Q: The target is shikimate kinase from Entotheonella: MNVILTGMRGTGKSSIGSALAARLAFRFVDTDEVIETLAGQRIADIVAEQGWAHFRELERQAVIQCAAADRQVIAVGGGTLMDEGNTAYLKAQGVVVLLVCELSILQRRISGEGNRPSLTGQGSAVAELAHVWETRRERYYAVADITVDVSEETEDFMQDTVRKATQVEGLLQQYGKDIISK

The starting binder is: DDDDDDDDDFDEEEVEELARKMAKAFVKALRETREENGGGGNLLEDIELVARFAKEFNKVIDEIPNPKVKDMLKKKLQEFWEFFLEYMIFR

Predicted starting complex, target first:
Amino acid sequence: MNVILTGMRGTGKSSIGSALAARLAFRFVDTDEVIETLAGQRIADIVAEQGWAHFRELERQAVIQCAAADRQVIAVGGGTLMDEGNTAYLKAQGVVVLLVCELSILQRRISGEGNRPSLTGQGSAVAELAHVWETRRERYYAVADITVDVSEETEDFMQDTVRKATQVEGLLQQYGKDIISK
Amino acid sequence: DDDDDDDDDFDEEEVEELARKMAKAFVKALRETREENGGGGNLLEDIELVARFAKEFNKVIDEIPNPKVKDMLKKKLQEFWEFFLEYMIFR
């Protein structure tokens, strides 16, 4: 069984995913890294130099490669689960967990990732972020088996990450019991 | 009707190559902006960069006299922007 993590940037796919993998004694895998390894290039360069269609071919190869193994926590990139074929491969022996975060909190986390706050024209970029989420959220909720709100935080990021990974683990255990009891 | 068939003024392969060159220019600018900021990216700054390039590219495309070429190029770039926004936002 694999755990498939999806969610907007800043929800903690990598940090929570790594902690969850450690708790489950699973491997942590990031499909974007698999794509870049397959191509020997960064994703932005793949798209610019070889086109969107070639990136989708590499994405499919990465998905098939990841779906062929088990005992993994797999963080997937943007658009991966918008493709029904990719979703079918990943869900064949995987559970999809969508990480969600209140937009205002997510905005604050994203603004702090760079070297400095930089939101000149803040309203339009924030509005675009919200717009993309609104136009995509229905599909992401539809493919998710479990949705987890990761908005809560304290000043201790590491403790927050462990707590959220433990929460996801508990929800996965309950999901497994519900399937077996049916 | 005497312009040697309107179809002869329209080459889909050349439009696709132009769209790819415009996409390459954007990705190059994105990389250069990240290097100027010490290698770290801010998602909201990246979204603003998309908006600026979309606006500048539309100005160039709007000057194209052939409406079939203009519409095809706008469609291809719109597909690219939608992909790149989702890629960046859900990474």

A: The structures and binding effects described here, however plausible, are computed rather than measured.

Q: Round 1 makes the swaps A54V in binder helix 2 and W81K in helix 3, where neither original residue steadily touches the target. What happens?

A: Predicted affinity is essentially unchanged, so the starting design remains the running best. K81 forms a salt bridge with target E128 and V54 makes no steady contact. Packing lost at binder K24 and F80 may offset the bridge.

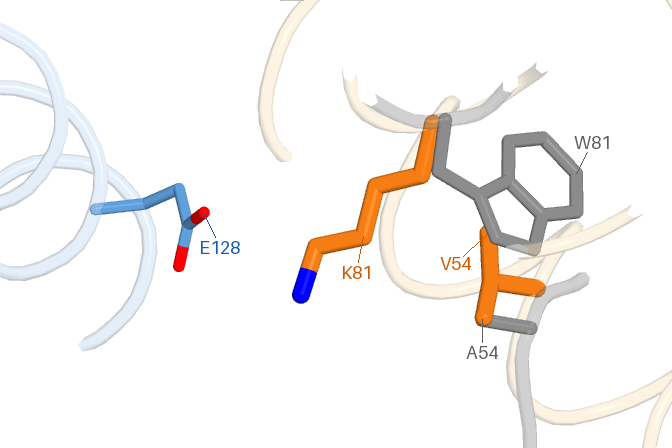
W81K and A54V with target E128; old side chains are gray, new ones orange and target residues blue. Throughout, dashed lines are the polar contacts of just the one model drawn; the text follows the consensus of the predictions, so the two can differ.

Q: Round 2 combines G41A, D46E, F83L and F84W. Loop residue G41 makes a backbone hydrogen bond to target R9, which D46 only grazes. In helix 3, F83 rests on target V47, W52 and F55, and F84 on target A44.

A: This variant outperforms in silico and becomes the running best. E46, one carbon longer, forms a salt bridge with R9, though A41 loses the hydrogen bond. L83 keeps only W52, while W84 spans A44, V47 and W52. Charge pairing and broader aromatic coverage plausibly help, but no swap is isolated.

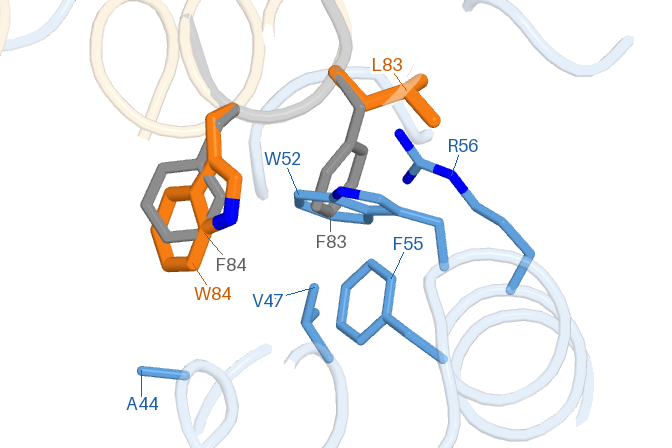
F83L and F84W with target A44, V47, W52, F55 and R56.

Q: Round 3 tries R31Y and R91K. R31, in helix 1, pairs with target D45; the backbone of terminal R91 hydrogen-bonds to target K13.

A: The pair is computed to be neutral and is not kept. Y31 hydrogen-bonds to D45 and lies against target A44, perhaps compensating for the lost salt bridge. K91 retains the backbone bond and pairs with target D32.

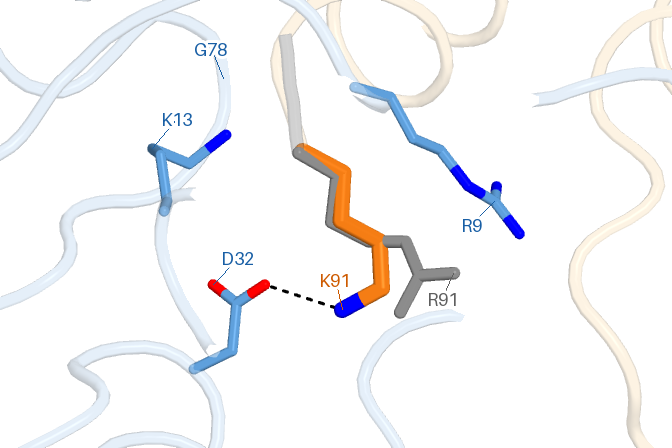
R91K with target R9, K13, D32 and G78.

Q: Round 4 brings E46S, I47K, E48F and F80V. In helix 2, E46 pairs with target R9, I47 contacts target A125, E128 and L129, and E48 touches A125. F80 leans on target V47 and W52.

A: Predicted affinity decreases sharply, and the binder cannot be placed reliably. Removing a salt bridge while putting charge into a largely nonpolar contact could explain this, although any of the swaps may contribute.

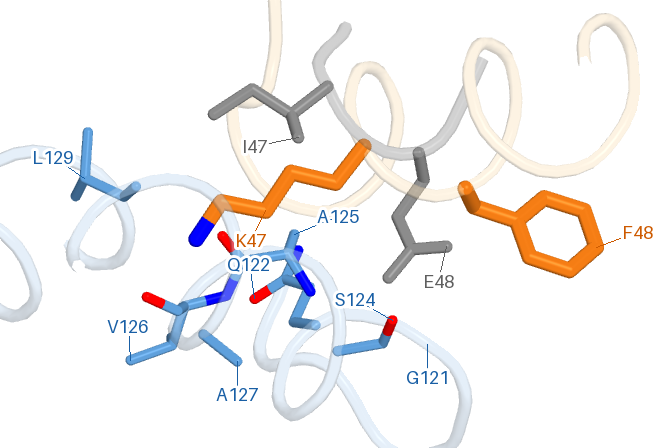
I47K and E48F, overlaid on the earlier design's pose, with target G121, Q122, S124, A125, V126, A127 and L129.

Q: What about E86K with R91V in round 5? E86, in helix 3, sits against target G79, pairs with target R136 and hydrogen-bonds to target Y140. R91 has its backbone bond to K13.

A: These swaps are expected to reduce affinity greatly, and no trustworthy binding arrangement emerges. Lysine would face R136 with a like charge, a likely cost, though valine's share is unknown.

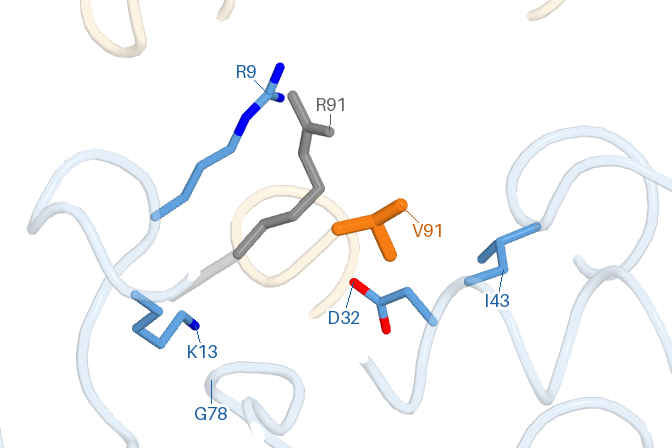
R91V with target R9, K13, D32, I43 and G78.

Q: Round 6 pairs F80M with E86M, replacing the ring against target V47 and W52 and the acid that engages target R136 and Y140.

A: It underperforms badly in silico, again without a dependable pose. Methionine is uncharged, so repulsion cannot explain both results at position 86. Losing the carboxylate fits both, although F80M may also matter.

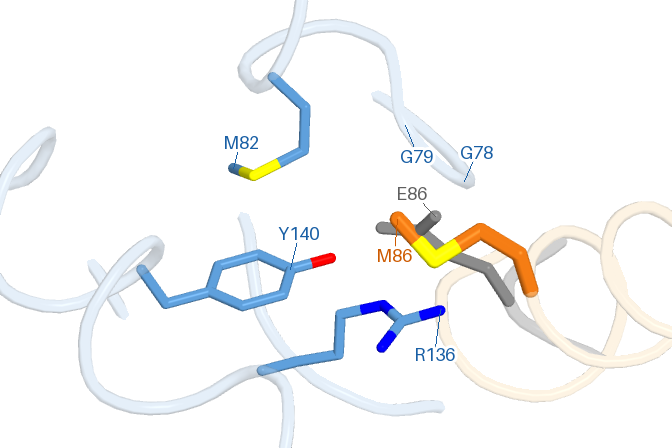
E86M with target G78, G79, M82, R136 and Y140.

Q: Round 7 changes helix 1 with F10A and R34E. F10 has no steady target contact, and R34 lies near the positively charged target R9.

A: Predicted affinity increases, making this the running best. Neither new residue holds a steady contact, but binder N42 now touches target I110. Relief of repulsion with R9 is a reasonable inference, though F10A could contribute.

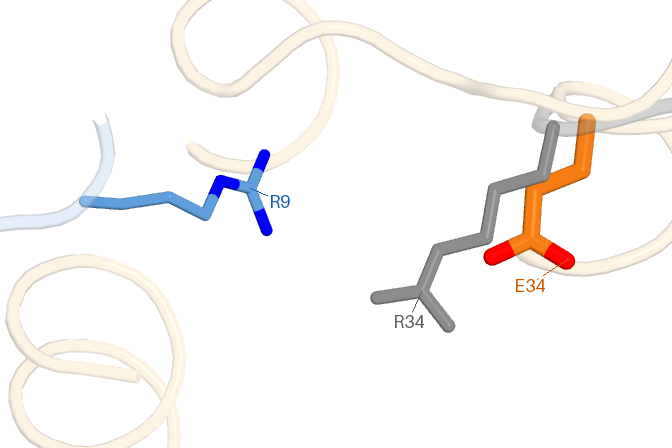
R34E with target R9.

Q: Round 8 applies E46F, F80L, L83V and R91K. E46 pairs with target R9, and F80 and L83 touch target W52. R91 now lies against R9 while still bonding to K13.

A: The combination is computed to be strongly unfavorable. F46 finds no steady partner and L80 scarcely reaches W52, while V83 keeps W52 and K91 keeps K13. Binder L44 and I47 also lose some packing. The missing salt bridge and thinner nonpolar contact are probable causes.

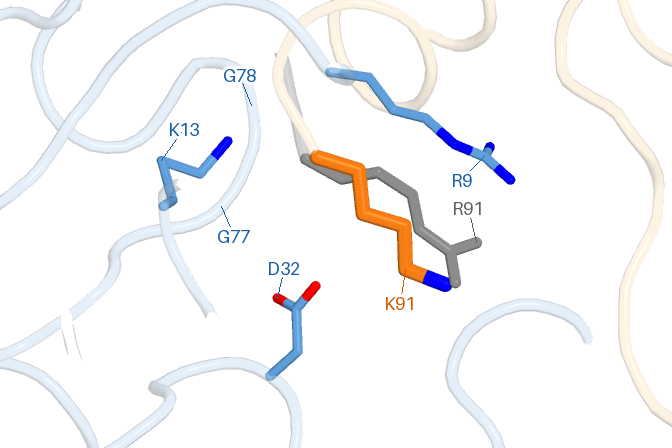
R91K with target R9, K13, D32, G77 and G78.

Q: Round 9 tests R20S and F90W. R20, in helix 1, brushes target A48 and E49. F90, ending helix 3, nestles among target M8, W133, R136 and Y140, its backbone bonded to K13.

A: Predicted affinity decreases. S20 has no steady contact. W90 adds target G7, G78 and L98 but leaves R136, and binder N42, L44 and L85 each lose a contact. The bigger ring may shift the binder, though R20S is not ruled out.

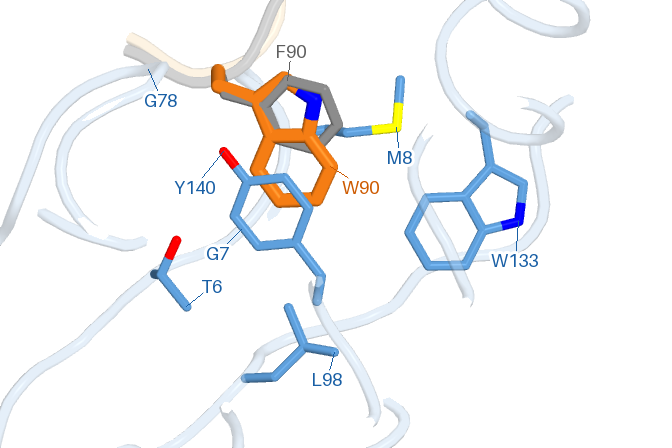
F90W with target T6, G7, M8, G78, L98, W133 and Y140.

Q: Round 10 introduces A23L, L44F, E48N and W84M. A23 grazes target A48, L44 covers target I110, A125 and V126, E48 touches A125, and W84 spans target A44, V47 and W52.

A: In silico it comes out about level, so the running best stays. L23 packs against A48, and F44 adds target Q107, Q122 and L129. However, N48 makes only glancing contacts and M84 keeps only W52. Gains and losses may cancel.

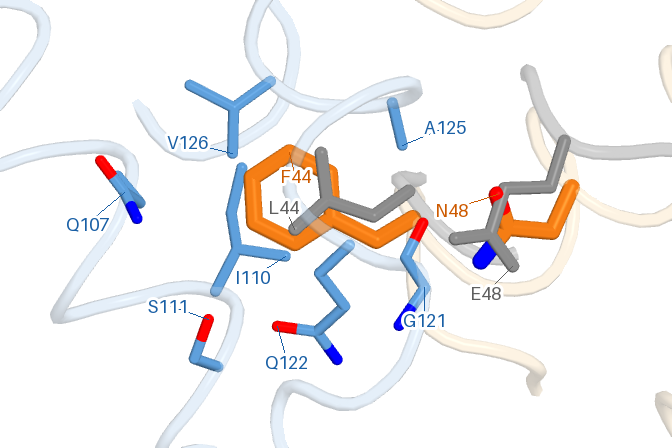
L44F and E48N with target Q107, I110, S111, G121, Q122, A125 and V126.

Q: Round 11 couples V60K with R91K. V60, in helix 2, has no steady target contact; R91 lies against target R9 and bonds to K13.

A: Expected affinity hardly moves, and neither swap is carried forward. K60 gains no partner, while K91 keeps the backbone bond and still places positive charge near R9, so little appears to change chemically.

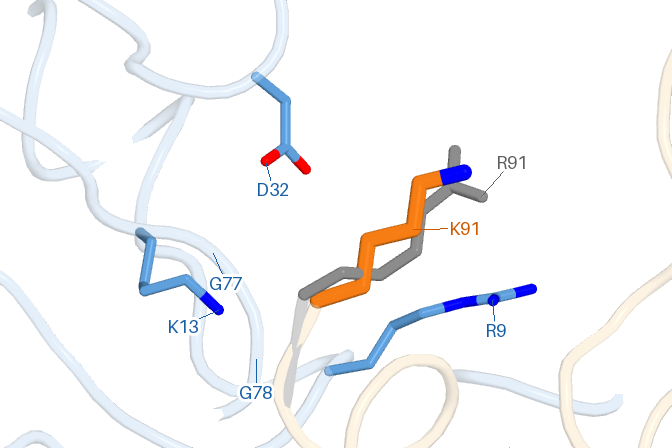
R91K with target R9, K13, D32, G77 and G78.

Q: Round 12 revisits R31Y and W81K, now together. R31 pairs with target D45, and W81 has no steady contact.

A: The pair is expected to enhance affinity and gives a new running best. Y31 lies across target R42, A44 and D45, hydrogen-bonding to D45, and binder E34 gains a salt bridge with R42. K81 has no steady partner. Replacing arginine near R42 may help, but both swaps appeared in neutral rounds, so the benefit seems to depend on context.

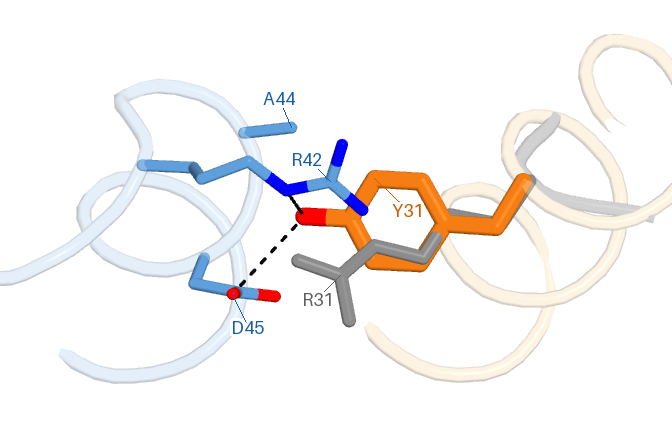
R31Y with target R42, A44 and D45.

Q: Round 13 makes V27A and L30M in helix 1. V27 sits on target A44 and A48, while L30 just reaches A44.

A: Predicted affinity decreases steeply. A27 loses A48, M30 still only skims A44, and binder L85 loses target V132. Valine's bulk may be needed against these small alanines, but the contacts hardly explain so large a drop.

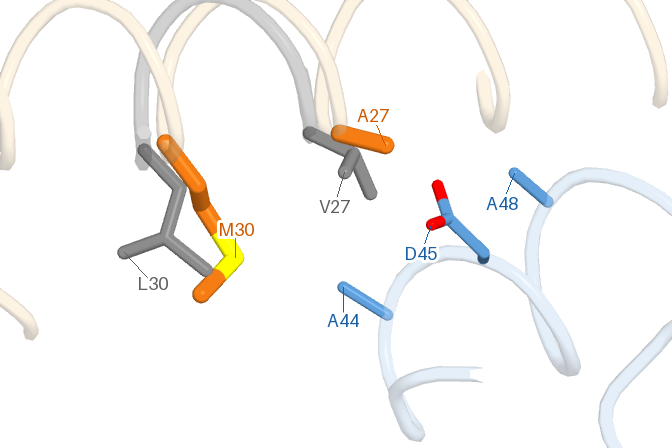
V27A and L30M with target A44, D45 and A48.

Q: Round 14 groups L30Y, E34S, L43K and I47L. L30 grazes target A44 and E34 pairs with target R42. In helix 2, L43 contacts target R9 and I110, and I47 target A125, E128 and L129.

A: This design underperforms by a wide margin in silico. Y30 packs against A44, but S34 loses the salt bridge, K43 leaves I110 and puts positive charge beside R9, and L47 retains only A125. Poorer charge matching and reduced packing probably add up.

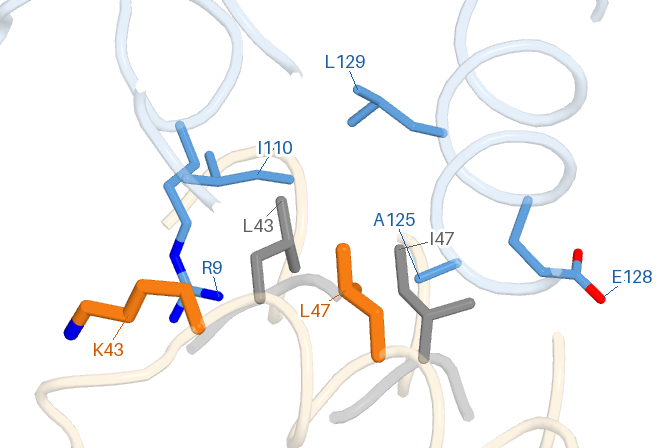
L43K and I47L with target R9, I110, A125, E128 and L129.

Q: Round 15 uses N42T, L85H, Y87Q and I89W. Loop residue N42 hydrogen-bonds to the backbone of target I110. In helix 3, L85 touches target E128 and V132, and Y87 target I43 and W52. I89 fits against target M8, L129 and V132, with a backbone bond to R9.

A: The set is computed to be highly unfavorable, leaving the binder's placement uncertain. Tryptophan may crowd the space I89 fills, and histidine and glutamine may suit nonpolar neighbors poorly, but the effects cannot be separated.

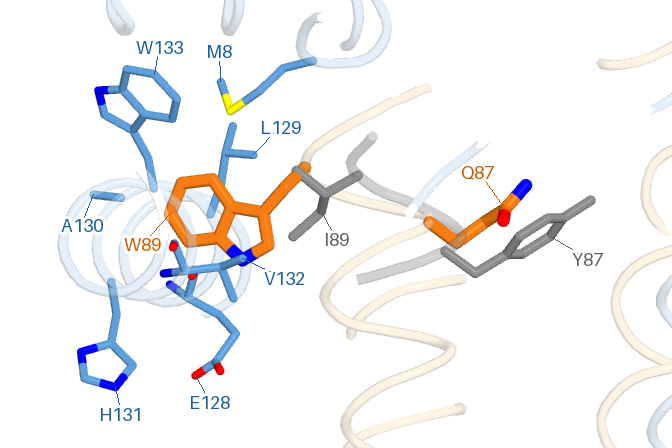
I89W and Y87Q, overlaid on the earlier design's pose, with target M8, E128, L129, A130, H131, V132 and W133.

Q: Which design is best overall?

A: The round 12 design, carrying F10A, R31Y, R34E, G41A, D46E, W81K, F83L and F84W. Its interface is confidently modelled and its predicted affinity far exceeds the starting design's: DDDDDDDDDADEEEVEELARKMAKAFVKALYETEEENGGGANLLEEIELVARFAKEFNKVIDEIPNPKVKDMLKKKLQEFKELWLEYMIFR

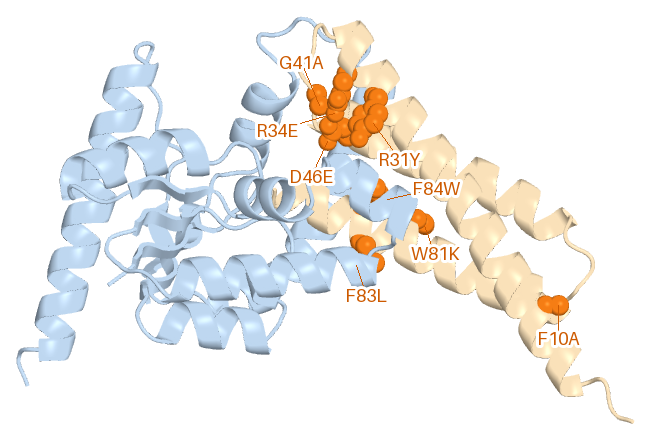
The final complex, with the target pale blue, the binder pale orange and side chains differing from the start as orange spheres.

Q: What does this target want from a binder?

A: The predictions favor glutamates facing the target's arginines: binder E86 at R136, E46 at R9 and E34 at R42. They also favor well-fitted nonpolar side chains. In helix 3, binder I89 and F90 flank target M8, L85 meets target V132, and L83, W84 and Y87 surround target W52. In helix 2, binder L43, L44 and I47 cover target I110 and the stretch from A125 to L129. In helix 1, binder V27 and Y31 rest on target A44, with the tyrosine hydrogen-bonding to D45.

The predictions argue against removing those acids, adding positive charge near target R9 or R136, shrinking binder V27 or F80, making the nonpolar contacts polar, or enlarging binder I89 or F90. Because the swaps come in groups, each position's individual role remains an inference.